# Nanobody edits against a CaMKII association domain

The target is a calcium/calmodulin-dependent protein kinase II association domain from Pseudomonadota.

Target sequence: MKRNLAERAQQLQGPRYRGARSTLVNWTEAVAAGQIEGILKLYAPDAVLVPTLSNEIVFSEDDRRRYFEFFLSDGVPSCEIKRDEVRIDQQNSTVLIGGIYCFVFPRKSGVEKVPARFLFTFEEFGTRWLITGHHSSRCV

Starting nanobody, numbered sequentially along the chain: EVQLVESGGGLVQAGGSLRLFCAASGFTFSDYAMAWLRQAPGKRREWVALITSDGRTFYADSVKDRFTISRDNAKNTVSLQMNSLKPEDTAIYFCARQLAGEFDLWGQGTQVTVSS

This is the structural model for those sequences.
Amino acid sequence: MKRNLAERAQQLQGPRYRGARSTLVNWTEAVAAGQIEGILKLYAPDAVLVPTLSNEIVFSEDDRRRYFEFFLSDGVPSCEIKRDEVRIDQQNSTVLIGGIYCFVFPRKSGVEKVPARFLFTFEEFGTRWLITGHHSSRCV
Amino acid sequence: EVQLVESGGGLVQAGGSLRLFCAASGFTFSDYAMAWLRQAPGKRREWVALITSDGRTFYADSVKDRFTISRDNAKNTVSLQMNSLKPEDTAIYFCARQLAGEFDLWGQGTQVTVSS
């Protein structure tokens, strides 16, 4: 269904968008702070993470913890969202944000920039928006 | 050319020991965490051990206290000392480089077979 530009602009100023965006920003901040517990609390209990660290789908909190322990095991990167697009499903109160972020890792030889494609889904749980789906893959 | 080459695999009796070696070339080895993973026939690939660029080590529960990962940044090598081997340790063992939560460079693997 197509929406006119005024309706889309209004939705991008609404509480669904602001809630999901806030959770995404909190995610980037928790990653940059190296805070495993801060990252994990942003995911719904049954969230699905499709990582590239292994060929398995991450479904449990223990699996998510292990994934982020490894992700942060060799330095704490900064994370900058370079581009994103948003889809808002008002009927089911869900938001999808997909785009490109860039992780910048400190190295002895300087910095290493790792741009990656991402897709997040968010749903409202009470007064909080939580990640319900997440895929990340490096740009080639 | 960027590559990882494993060696040291073989056949060993249960209770025995093996030491695996991985030689890295073509990249700044000291910048990266390195890992050993394994895959048994009909099973999914599983992580075994990881060592950070500054030498911190992490192990899967199934190998904790039996396996020791180490690295030599001067020689660009990572090693896996495997003690008290069990038949369930039988697998192809892979050396891998970690980047941003991914293993983006792999060796061809070395077979370890533990007989009962």

All structures and binding effects described here come from a prediction model, not from laboratory measurement.

## Round 1: Ser53Thr

Ser53Thr, in CDR2, is predicted to be helpful. Serine only grazes the target's Asp74, whereas threonine packs against it and makes a backbone-to-backbone hydrogen bond with target Ser73. The added methyl group may seat the loop more snugly. Nearby, the binder's Ala33 trades its backbone hydrogen bond to Asp74 for packing on Ser73. This design becomes the template.

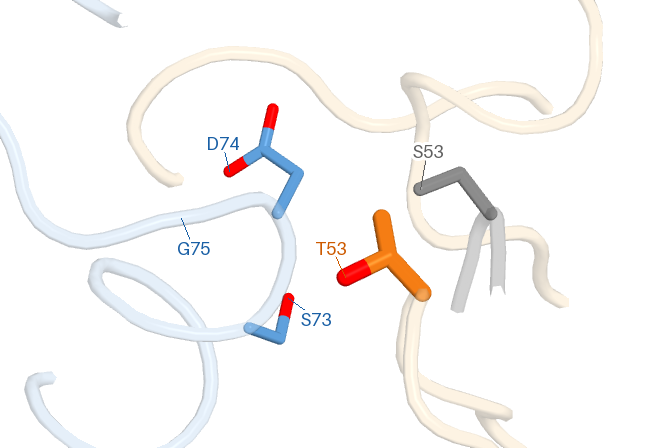
Ser53Thr beside target Ser73, Asp74 and Gly75, with the old side chain gray, the new one orange and target residues blue. In every panel, a dashed line is a polar contact in that particular model; only those that persist from model to model count as bonds in the text.

## Round 2: Phe58Tyr

Phe58Tyr is predicted to be neutral. This CDR2 phenylalanine lies against Glu69 and Phe70 on a target helix. Tyrosine keeps the Phe70 contact, gives up Glu69 and finds no steady partner for its hydroxyl. The shared ring seems sufficient, and the template keeps phenylalanine.

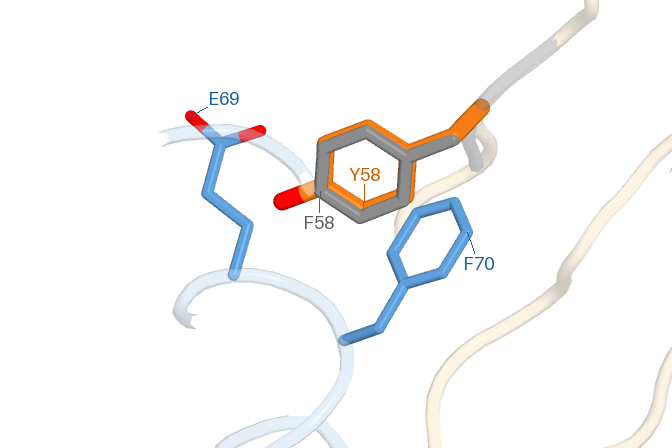
Phe58Tyr with target Glu69 and Phe70.

## Round 3: Thr52Ser

Thr52Ser, in CDR2, outperforms the template in silico. Both residues pack against the target's Ser73. Elsewhere the binder loses contacts, including Gln98's hydrogen bond to Ser73 and Asp104's salt bridge with target Arg138, so the contacts do not explain the gain. The edit joins Thr53 in the new template.

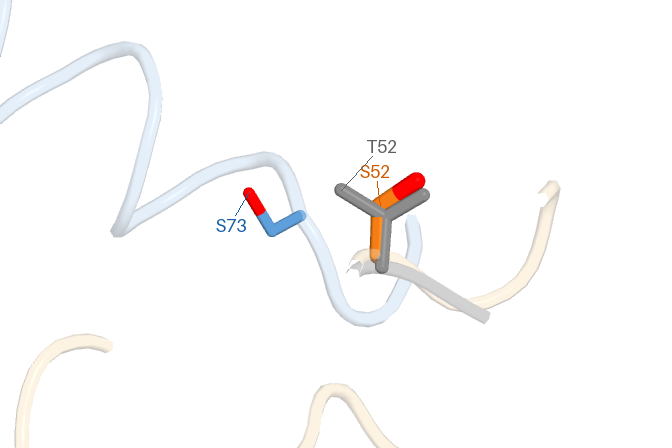
Thr52Ser next to target Ser73.

## Round 4: Leu99Lys

Leu99Lys, in CDR3, is computed to be unfavorable. Leucine packs against the target's Val114 and Arg138. Lysine still reaches Val114 but leaves Arg138 and forms a salt bridge with target Glu112. That ion pair apparently cannot make up for losing a branched hydrophobic group beside the target's strands. Leucine stays.

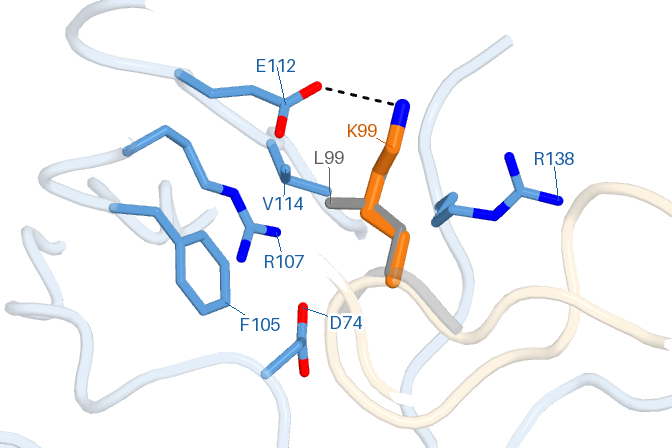
Leu99Lys among target Asp74, Phe105, Arg107, Glu112, Val114 and Arg138.

## Round 5: Leu99Gly

Leu99Gly is predicted to be very harmful. The model can no longer place the nanobody with confidence, so there are no new contacts to interpret. Glycine removes the side chain that covered target Val114 and allows more backbone motion, and either could unsettle CDR3. The template is unchanged.

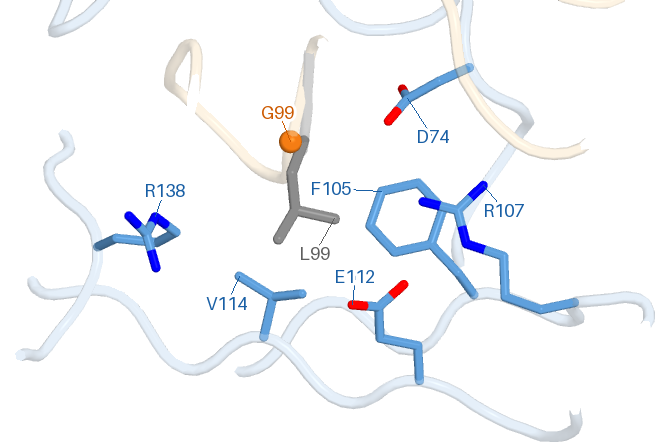
Leu99Gly overlaid on the template's pose, near target Phe105, Glu112, Val114 and Arg138.

## Round 6: Phe58Gly

Phe58Gly is predicted to destabilize the complex severely. The packing against target Glu69 and Phe70 disappears, and glycine makes no lasting contact in its place. Since tyrosine is tolerated here, the likely requirement is a ring large enough to cover Phe70. Phenylalanine is retained.

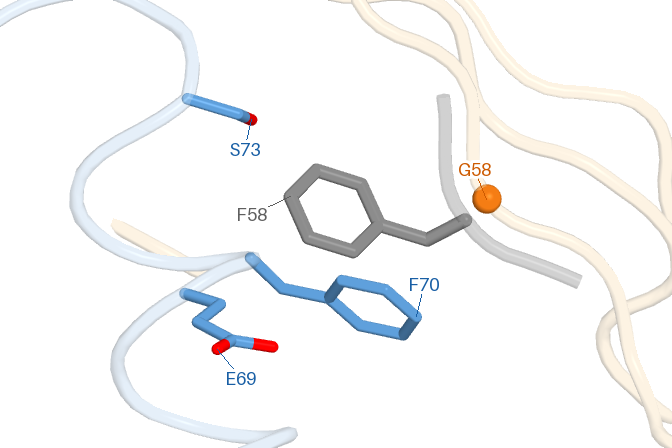
Phe58Gly with target Glu69, Phe70 and Ser73.

## Round 7: Ala100Asp

Ala100Asp, in CDR3, underperforms in silico by a wide margin. Alanine's methyl group rests against the target's Phe105 and Val114, while the aspartate variant has no reliable docking arrangement. A larger, charged group probably fits poorly here and is costly to strip of water. The edit is dropped.

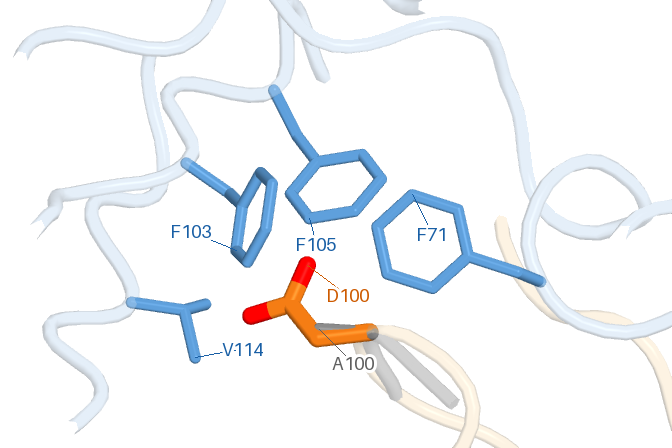
Ala100Asp superimposed on the template's pose, with target Phe71, Phe103, Phe105 and Val114.

## Round 8: Asp31Asn

Asp31Asn, in CDR1, is predicted to be harmless, with no clear benefit. Both residues pack against the target's Arg107 and hydrogen-bond to it through their own backbone. Asparagine loses the contacts with target Lys108, while the binder's Asp104 regains its salt bridge with Arg138. The negative charge at 31 appears dispensable, though the template keeps it.

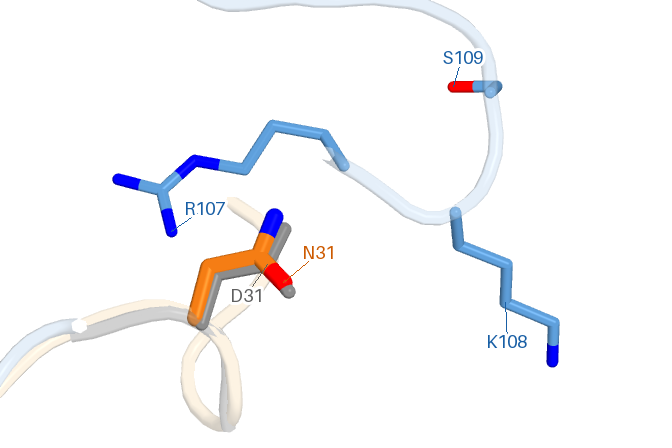
Asp31Asn beside target Arg107, Lys108 and Ser109.

## Round 9: Ala100Trp

Ala100Trp is computed to be strongly unfavorable. Tryptophan keeps alanine's partners, target Phe105 and Val114, and extends to the target's Phe71, Phe103, Ala116, Ser136 and Arg138. Meanwhile the binder's Leu99 loses its packing on Val114. The indole may be too bulky to fit without displacing its neighbor, a reminder that more contact need not mean a better fit. Alanine remains.

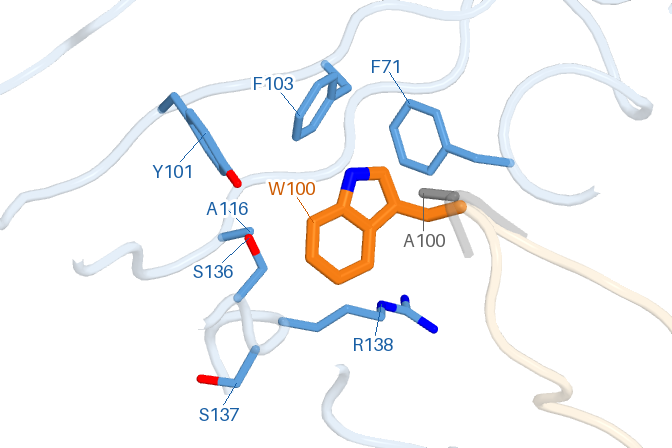
Ala100Trp among target Phe71, Tyr101, Phe103, Ala116, Ser136, Ser137 and Arg138.

## Round 10: Leu50Thr

Leu50Thr, in CDR2, is predicted to be deleterious. Leucine packs on the target's Phe70, as do the binder's Trp47 and Phe58. The shorter, more polar threonine loses that contact and merely brushes target Ser73. This probably leaves a gap in the hydrophobic cover around Phe70, so the template holds on to leucine.

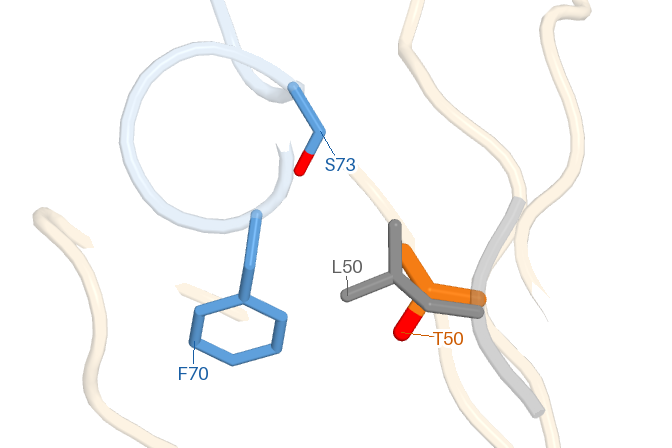
Leu50Thr with target Phe70 and Ser73.

## Round 11: Asp104Glu

Asp104Glu, in CDR3, makes little predicted difference. The template's aspartate hardly reaches the target's Arg138, and the longer glutamate forms a salt bridge with it. The bridge brings no clear gain, perhaps because water competes well for both charges. The edit is not carried forward.

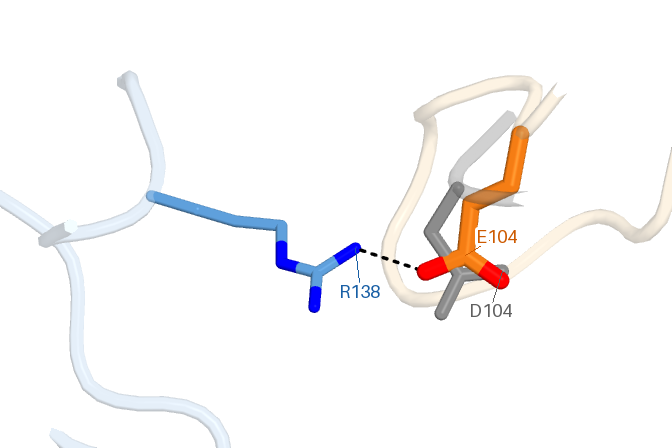
Asp104Glu and target Arg138.

## Round 12: Ala100Asn

Ala100Asn is predicted to be highly deleterious. Alanine's packing on target Phe105 and Val114 gives way to a complex the model cannot settle on. Asparagine is uncharged, so charge alone is unlikely to explain the aspartate result. Taken with tryptophan, these variants suggest a site that suits a small nonpolar side chain, and alanine stays.

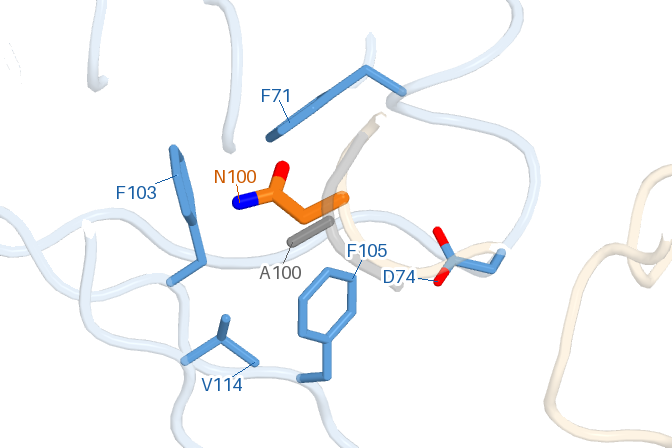
Ala100Asn laid onto the template's pose, with target Phe71, Asp74, Phe103, Phe105 and Val114.

## Round 13: Glu102Phe

Glu102Phe, in CDR3, underperforms the template in silico. Glutamate hydrogen-bonds to the target's Thr52 and to the backbone of Arg138, and forms a salt bridge with the Arg138 side chain. Phenylalanine packs against both residues, plus target Val114 and Ser137, but makes none of those polar bonds. The added packing seems a poor exchange, and glutamate is kept.

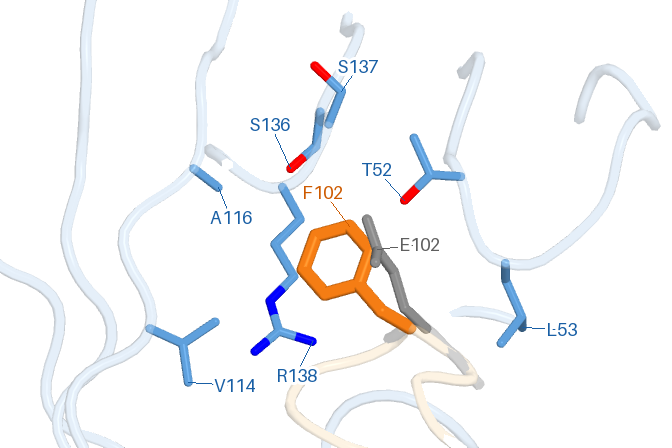
Glu102Phe among target Thr52, Leu53, Val114, Ala116, Ser136, Ser137 and Arg138.

## Round 14: Gln98Lys

Gln98Lys, in CDR3, is predicted to be harmful. Glutamine packs on the target's Phe70 and hydrogen-bonds to its backbone. Lysine does the same, adds matching contacts with target Phe71 and forms a salt bridge with Asp74, but the binder's Leu50 comes off Phe70. That loss, or the cost of holding a charged amine among aromatic rings, may outweigh the new bonds. The template does not change.

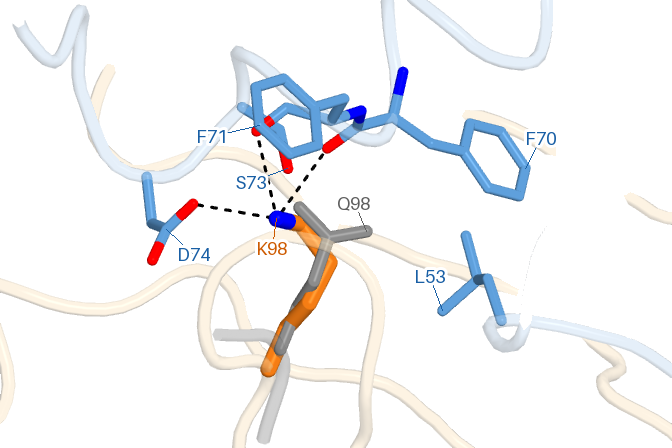
Gln98Lys with target Leu53, Phe70, Phe71, Ser73 and Asp74.

## Round 15: Gln98His

Gln98His is predicted to stabilize the complex. Histidine preserves glutamine's packing and hydrogen bond at target Phe70, and adds packing on Phe71 and a hydrogen bond to Asp74. The binder's Ala33 recovers its backbone bond to Asp74, and Leu99 gains contact with target Asp74 and Phe105, although Asp31 lets go of Lys108.

The imidazole plausibly suits this site because it offers a flat ring and hydrogen bonding without lysine's obligatory charge. This design, which also carries Ser52 and Thr53, becomes the template.

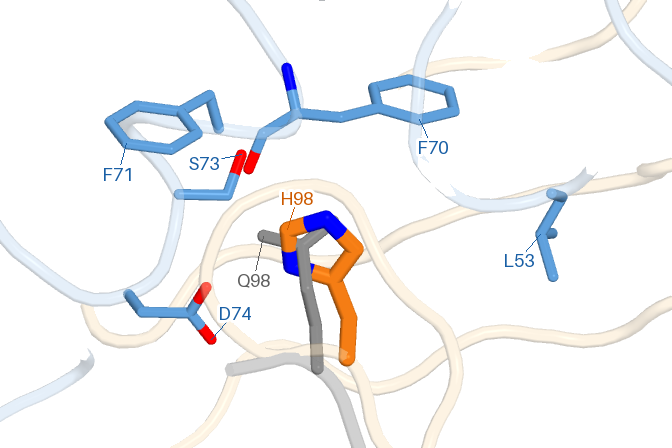
Gln98His with target Leu53, Phe70, Phe71, Ser73 and Asp74.

## Round 16: His98Phe

His98Phe is computed to be unfavorable. Phenylalanine still packs against the target's Phe70 and Phe71, but cannot reproduce histidine's hydrogen bonds to Asp74 and the Phe70 backbone. The binder's framework Arg44 also loses its packing on target Asn55. The comparison suggests that histidine's ring nitrogens matter as well as its shape, and it is retained.

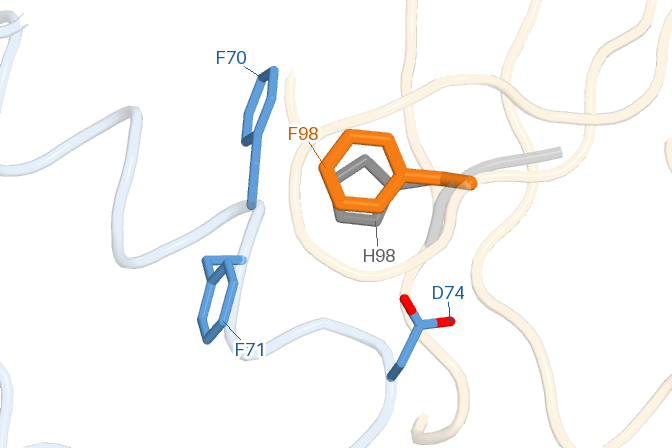
His98Phe beside target Phe70, Phe71 and Asp74.

## Round 17: Leu99Tyr

Leu99Tyr is predicted to destabilize the complex markedly. In this template, leucine packs against the target's Asp74, Phe105 and Val114. Tyrosine keeps only Val114 of these, reaches Arg138 and hydrogen-bonds to Glu112, while the binder's Tyr32 loses its own hold on Glu112. As with lysine, engaging Glu112 does not seem to replace leucine's compact hydrophobic fit. The edit is discarded.

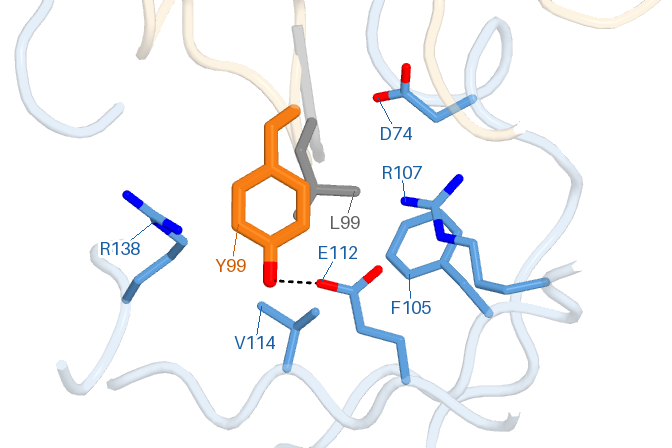
Leu99Tyr among target Asp74, Phe105, Arg107, Glu112, Val114 and Arg138.

## The final design

The best design overall is the round 15 template, Thr52Ser + Ser53Thr + Gln98His. It far outperforms the starting nanobody in silico, and its interface is modelled with confidence.

Final sequence: EVQLVESGGGLVQAGGSLRLFCAASGFTFSDYAMAWLRQAPGKRREWVALISTDGRTFYADSVKDRFTISRDNAKNTVSLQMNSLKPEDTAIYFCARHLAGEFDLWGQGTQVTVSS

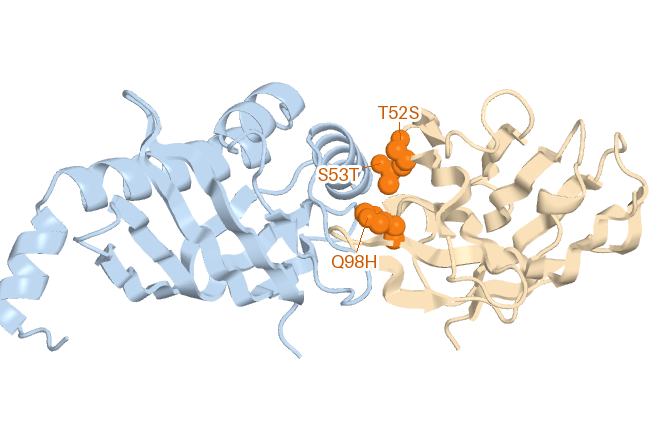
The whole final complex, with the target pale blue, the binder pale orange and the side chains that differ from the start as orange spheres.

## What this target wants from a binder

The predictions favor a hydrophobic collar around the target's Phe70, supplied by the binder's Trp47, Leu50 and an aromatic residue at 58, either phenylalanine or tyrosine. Beside target Ser73 and Asp74, they prefer serine at binder position 52 and threonine at 53.

In CDR3, histidine does best among the residues tried at 98, combining packing on target Phe70 and Phe71 with hydrogen bonds to Asp74 and the Phe70 backbone. The hydrophobic patch formed by target Phe71, Phe105 and Val114 is best met by leucine at 99 and a small alanine at 100. At 102, glutamate is favored over an aromatic ring against target Thr52 and Arg138. The binder's CDR1 holds target Arg107 and Glu112 through Asp31 and Tyr32, though position 31 also accepts asparagine, and 104 takes either acidic residue.

The predictions argue against shrinking the side chains at 50, 58 or 99, placing polar or bulky groups at 99 or 100, and using lysine or a purely hydrophobic ring at 98. A new salt bridge or a broader contact surface is not enough by itself, since the modelled complex depends more on side chains that match each site in size and polarity.